The target is a bacterial DUF2914 domain-containing protein.

Target sequence: MVPMRTSIRKFARFCLAAGLLAIPITLWGQEPSATATPTLSKAVMCETIEEYAPVNTAVVFSIERGRVSCYTEFDPVPEKTYIHHKWYRRDSLVTVKRLTINPPRWSSFTSVQLRDSDKGPWRVEITDANDTLMRTLRFSITD

Starting minibinder sequence: QYYYVDQGQIPPEEVYEEILKESGGDREKAREIIRRRIEENGDDPDNLDDVIEQQLKVVLKLA

Computed backbone of the complex, before any changes:
């Protein structure tokens, strides 16, 4: 007679599918909002920061320097917000630093003190407040 | 072990001009304004006093 009373089979199939679709669709349906996103105007790896500026920009650094820095410059910054510097060593997350940035333009840096075992490939990922990737800076540490 | 990571901010020149105006060029007032701004931005510099003195030098050069 009426298939409407087969609710157990329909319930199990539709509820699981609806729940999965609703949960994943809701998560992916929340695109990063269209807010005033700061413009990344400069992003470099460097040996040091001196007098407001990155010094000795490069993509290969000697372990003997003992330190490496990531410099980012945002221009314009439409409204106060934050960005991230996410440091990875050999594809493994080392640290995430949250940096507040202010209008009308703003620069920031993070630096890592290198340990003897830190040779090899690194990267810093620059993200906005919604964790949207803006830039990847790849570099290596050598002898 | 975990990594020691520094961070810092590099305000634009307009910010230093505002500090100079607010402090009237007084060294101690400028230090207090700089400290307040660093704290309000949520910065956690490795050596707060060194950062304050660096920024103060910039403010005083504008004077």
């Amino acid at each position: 007679m009426v298939p409407m009373r087969t609710s157990i089979r329909k319930f199990a199939r539709f509820c699981l599918a609806a729940g999965l679709l609703a949960i994943p669709i809701t998560l992916w349906g929340q695109e990063p909002s269209a807010t005033a996103t700061p413009t990344l105007s400069k992003a470099v790896m460097c040996e040091t920061i001196e007098e407001y500026a990155p010094v000795n920009t490069a993509v290969v650094f000697s372990i003997e320097r003992g330190r490496v820095s990531c410099y980012t410059e945002f221009d314009p910054v439409p409204e106060k917000t934050y960005i991230h510097h996410k440091w990875y060593r050999r594809d493994s997350l080392v640290t995430v630093k949250r940096l507040t940035i202010n209008p009308p333009r703003w620069s920031s840096f993070t630096s890592v003190q290198l340990r003897d075992s830190d040779k090899g490939p690194w990267r810093v990922e620059i993200t906005d407040a919604n964790d949207t990737l803006m830039r990847t800076l790849r570099f290596s540490i050598t002898d | 072990q975990y990594y020691y990571v520094d961070q810092g901010q590099i305000p634009p020149e307009e910010v230093y001009e505002e500090i100079l105006k607010e402090s009237g060029g007084d060294r101690e007032k400028a230090r207090e304004i700089i400290r307040r701004r660093i704290e309000e931005n949520g910065d956690d510099p490795d050596n707060l006093d060194d950062v304050i003195e660096q920024q103060l030098k910039v403010v005083l050069k504008l004077a």

All structures and binding effects described here are predicted rather than measured.

## Positions 5 and 16

The first variant changes valine 5 to glutamate and tyrosine 16 to phenylalanine in the starting design, which cannot be placed reliably on the target. It is predicted to associate about as readily as the start, which is retained. Glu5 hydrogen-bonds to target Thr95 and forms a salt bridge with Lys97, without evident benefit; Phe16 makes no lasting contact.

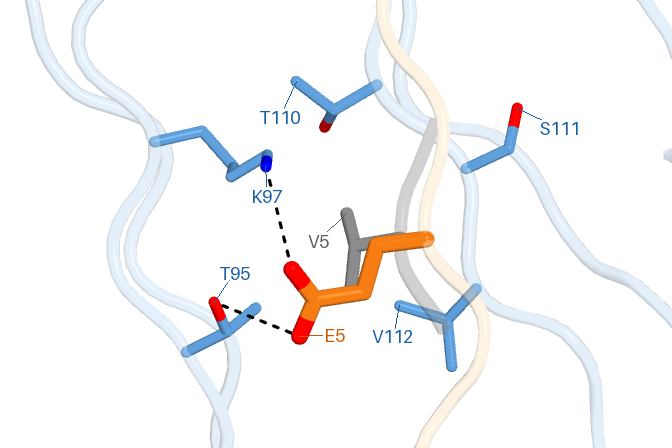
Valine 5 (gray) to glutamate (orange), with target Thr95 and Lys97 in blue. Each close-up shows one of several predicted models, with close polar atoms joined by dashes; some don't hold up in repeat predictions, and the text doesn't count them.

## Position 7

Introduced into the starting binder, glutamine 7 to asparagine is predicted to be neutral for binding and is set aside. The shorter amide rests against target Leu99 and Thr110.

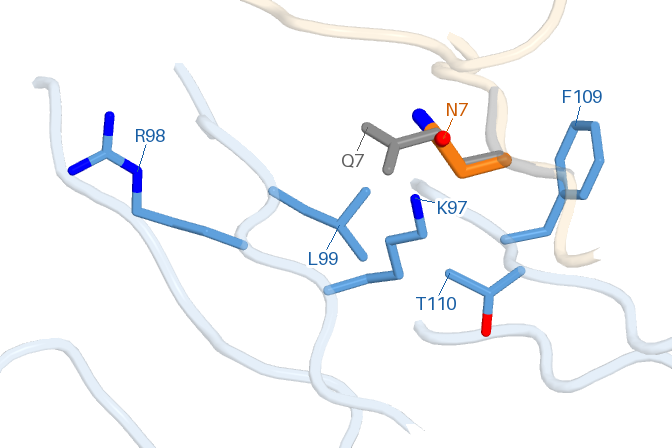
Glutamine 7 to asparagine, beside target Leu99 and Thr110.

## Position 8

With glycine 8 changed to isoleucine, the binder is expected to prove inferior to the start. Its placement remains uncertain, so no contacts explain the decline.

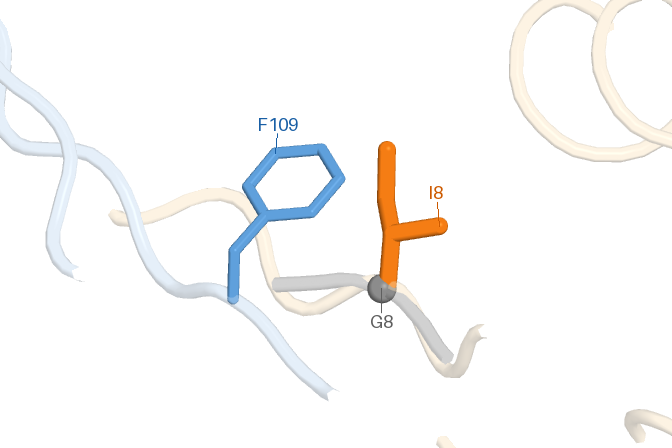
Glycine 8 to isoleucine, beside target Phe109.

## Position 9

The glutamine 9 to glutamate variant is predicted to associate far more readily than the start and becomes the best design so far. Glu9, in the binder's strand, lies against target Trp106. Since the two side chains are similar in size, the negative charge probably matters, although no salt bridge appears.

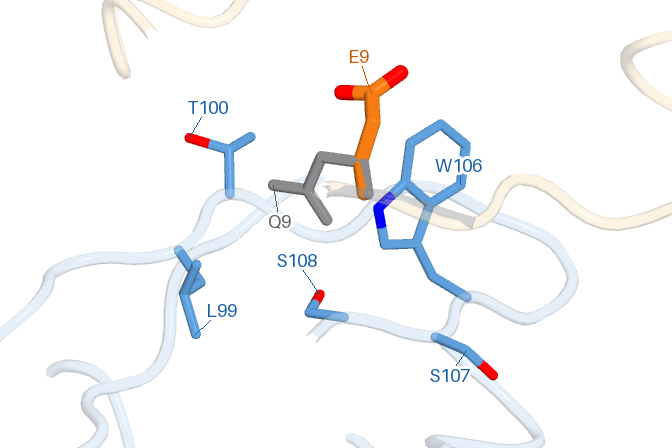
Glutamine 9 to glutamate, near target Trp106 and Ser108.

## Positions 6 and 14

Aspartate 6 to lysine and glutamate 14 to arginine replace strand and helix residues that form salt bridges with target Arg67 and Arg105, respectively. Together they are a large predicted setback. No reliable complex emerges, plausibly because positive charges now face both arginines, though the two effects cannot be separated.

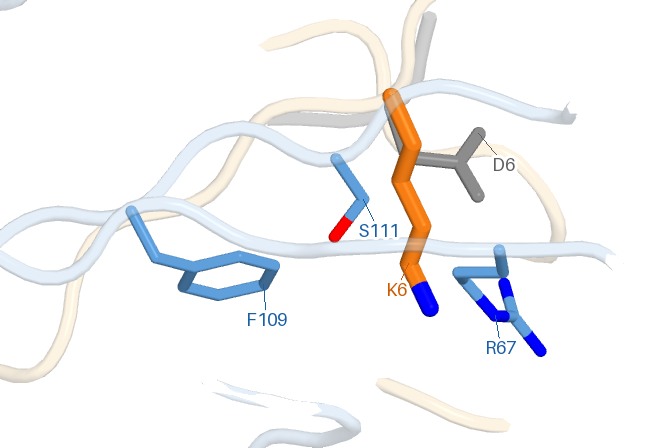
Aspartate 6 to lysine, near target Arg67 and Ser111.

## Positions 8 and 45

Glycine 8 to glutamine alters a residue whose backbone hydrogen-bonds to target Phe109, while proline 45 to tyrosine alters a loop residue without stable contacts. With both installed, the binder is expected to prove superior, and both are carried forward. Gln8 keeps the backbone bond and adds packing against Phe109, whereas Tyr45 stays unengaged. This suggests Gln8 contributes, but neither replacement is isolated and contacts also shift elsewhere.

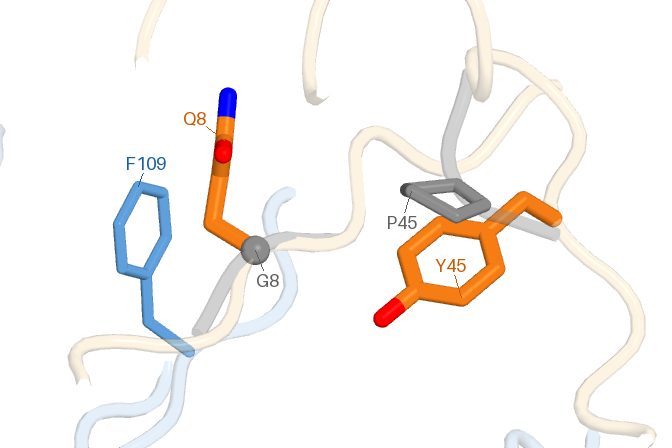
Glycine 8 to glutamine and proline 45 to tyrosine, with target Phe109.

## Position 5

Valine 5 to leucine enlarges a strand residue touching target Thr95, Lys97 and Thr110. The variant is predicted to associate less readily than the best design so far. Leu5 exchanges target Thr110 for Ser111 and Val112, and binder Asp44 loses its hydrogen bond to target Lys97. Compact, strand-favoring valine may fit better.

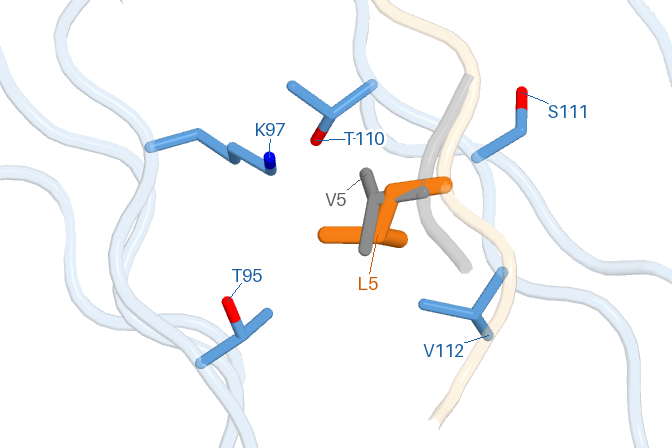
Valine 5 to leucine, among target Thr95, Lys97 and Val112.

## Positions 5 and 9

Valine 5 to proline and glutamate 9 to glutamine affect the same patch and the contact with target Trp106. The pair is a large computed setback, leaving no dependable placement. Proline lacks a backbone amide hydrogen and may distort the strand, but losing Glu9 could suffice.

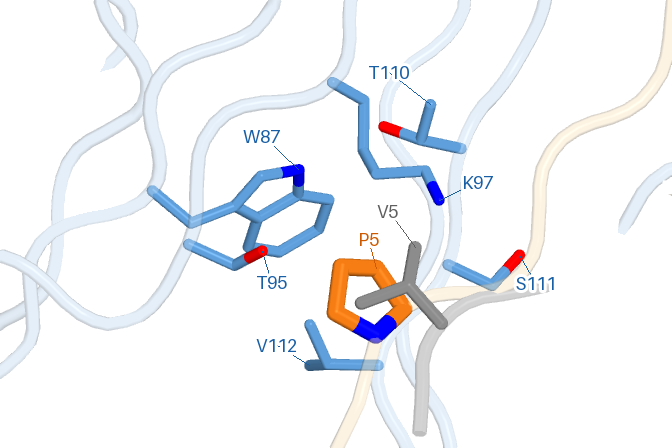
Valine 5 to proline, near target Thr95, Lys97 and Thr110.

## Positions 6 and 49

Aspartate 6 to tyrosine replaces the partner of target Arg67, and aspartate 49 to asparagine changes a helix residue without persistent contacts. With both installed, the binder is expected to be superior and becomes the best design so far. Tyr6 keeps the backbone bond to target Ser111 and leans on Phe109, while Asn49 remains unengaged. Aromatic packing may outweigh the lost salt bridge, although Asn49 could also contribute.

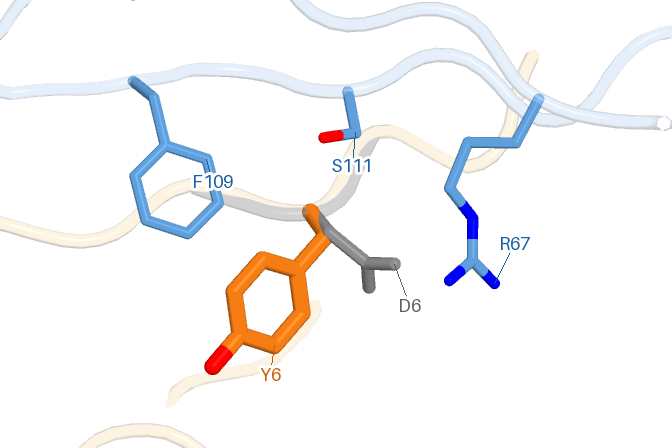
Aspartate 6 to tyrosine, with target Arg67, Phe109 and Ser111.

## Position 43

Aspartate 43 to glutamate lengthens a loop residue that forms a salt bridge with target Arg98, touches Leu99 and hydrogen-bonds to Thr100. The variant is predicted to associate far less readily. Glu43 engages only Thr100, suggesting that the acid must be short to satisfy these partners together.

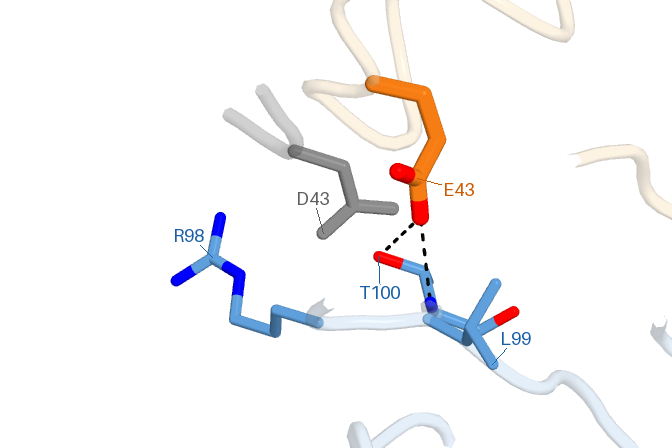
Aspartate 43 to glutamate, beside target Arg98, Leu99 and Thr100.

## Glycine at position 9

Glutamate 9 to glycine removes the side chain lying against target Trp106. This is a large predicted setback. Gly9 only grazes the target, and binder Asn41 loses hydrogen bonds to target Lys80 and Arg98. Lost charge, lost packing and added flexibility may all contribute.

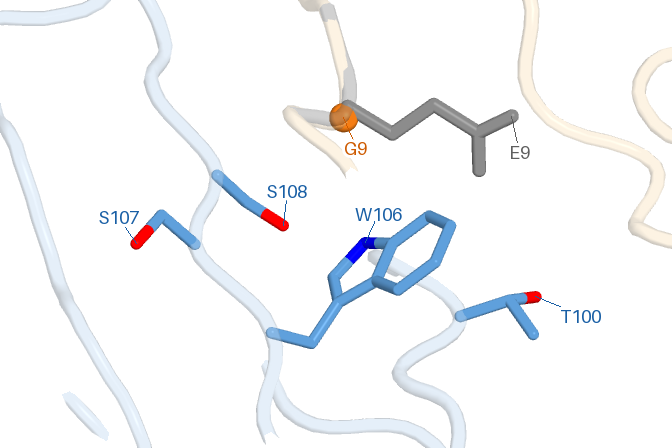
Glutamate 9 to glycine, near target Trp106, Ser107 and Ser108.

## Positions 6 and 9

Tyrosine 6 to aspartate and glutamate 9 to glutamine restore the starting residues opposite target Phe109 and Trp106. With these installed, the binder is expected to prove far inferior. Asp6 regains the salt bridge to target Arg67, and Gln9 hydrogen-bonds to target Thr100, Trp106 and Ser108. These polar contacts apparently cannot offset the combined loss of the ring at 6 and the charge at 9.

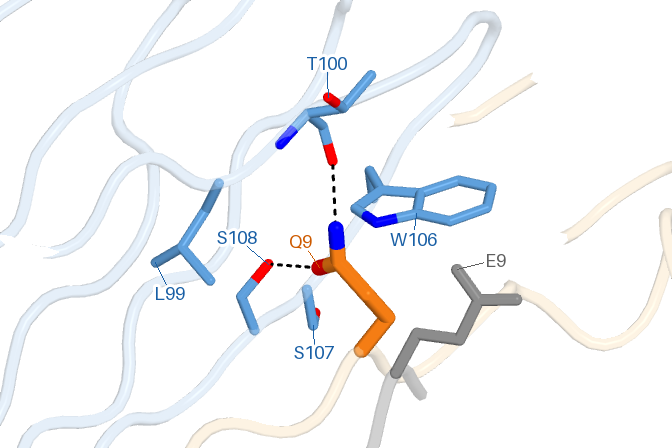
Glutamate 9 to glutamine near target Thr100 and Trp106, with the earlier binder superimposed on the new pose.

## Aspartate at position 7

Glutamine 7 to aspartate replaces a residue that touches target Lys97 and Leu99 and hydrogen-bonds to the Arg98 backbone. The variant is predicted to associate far less readily. Asp7 gains a salt bridge with Lys97, but its bond to Arg98 disappears, as do polar links to Arg98 from binder Asn41 and Asp43. Aspartate's side chain cannot donate a hydrogen bond, which may unsettle this network.

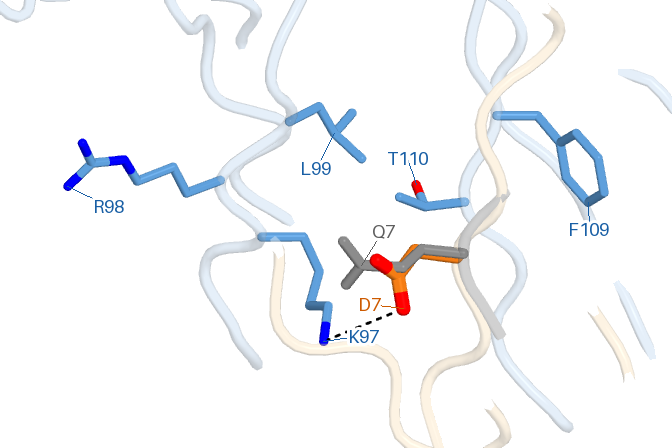
Glutamine 7 to aspartate, with target Lys97, Arg98 and Leu99.

## Isoleucine at position 7

Introduced at the same site, glutamine 7 to isoleucine is a large modelled setback. Ile7 touches only target Lys97, which loses its hydrogen bond to binder Asp44. A branched hydrocarbon seems unable to supply glutamine's reach and polarity.

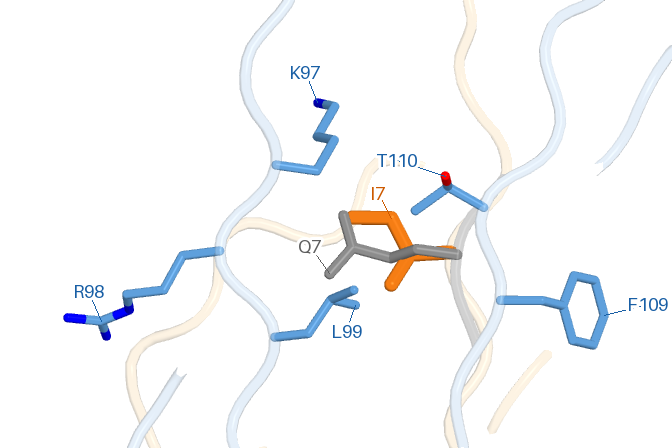
Glutamine 7 to isoleucine, with target Lys97, Arg98 and Leu99.

## Positions 6 and 7

Tyrosine 6 to aspartate and glutamine 7 to glycine alter neighbors contacting target Phe109 and the Lys97 to Leu99 stretch. With both installed, the binder is expected to be far inferior. Asp6 keeps only the backbone bond to target Ser111, and Gly7 scarcely reaches the surface. Packing also diminishes at binder Gln1 and Tyr3, suggesting a loosened interface for which either replacement could be responsible.

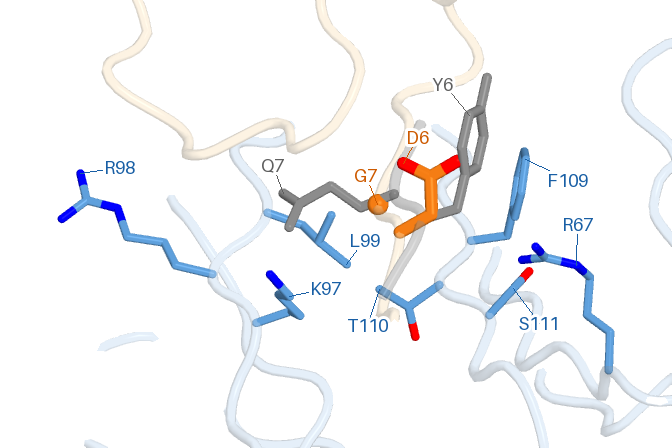
Glutamine 7 to glycine and tyrosine 6 to aspartate, near target Lys97, Phe109 and Ser111.

## Serine at position 9

Glutamate 9 to serine shortens and neutralizes the residue against target Trp106. The variant is predicted to associate far less readily than the best design so far. Ser9 still touches Trp106 and adds a hydrogen bond to it, but binder Asn41 loses its bonds to target Lys80 and Arg98. Contact with Trp106 alone therefore seems insufficient, again pointing to glutamate's charge.

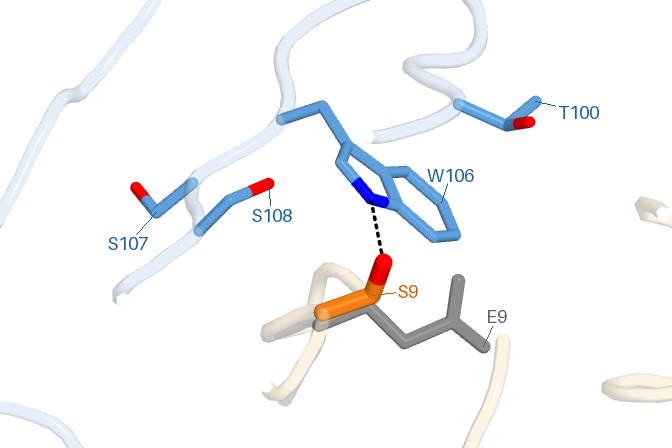
Glutamate 9 to serine, near target Trp106 and Ser108.

## The resulting design

The best design overall carries aspartate 6 to tyrosine, glycine 8 to glutamine, glutamine 9 to glutamate, proline 45 to tyrosine and aspartate 49 to asparagine. It is predicted to bind far better than the start, with a confidently modelled interface.

Final sequence: QYYYVYQQEIPPEEVYEEILKESGGDREKAREIIRRRIEENGDDYDNLNDVIEQQLKVVLKLA

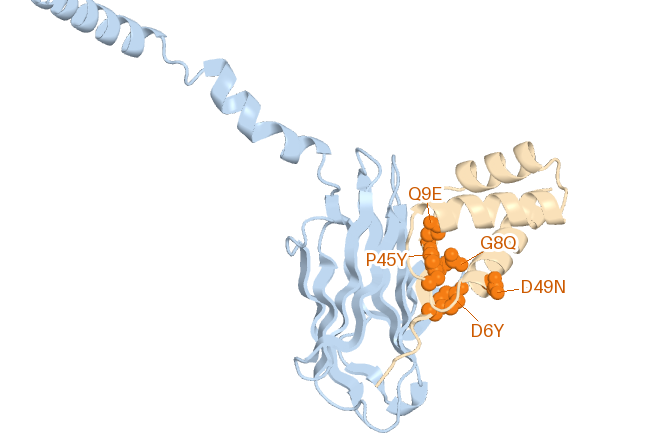
The final complex, with the target pale blue, the binder pale orange and side chains that differ from the start as orange spheres.

The predictions favor a binder strand whose backbone, at positions 6, 8 and 10, pairs with target Ser111, Phe109 and Ser107. Binder Tyr3 and Ile10 add broad packing at either end, although neither is varied. The clearest side-chain preferences are for glutamate at 9 against target Trp106, glutamine at 7 reaching the target Arg98 backbone, a short acid at 43 linking target Arg98 and Thr100, and compact valine at 5. Tyrosine at 6 and glutamine at 8 appear to suit target Phe109, though the evidence comes from paired replacements.

The predictions disfavor neutral residues at 9, aspartate or isoleucine at 7, isoleucine at 8, leucine at 5, a longer acid at 43 and joint charge reversal at 6 and 14. They also caution against trading these established interactions merely for a new hydrogen bond or salt bridge.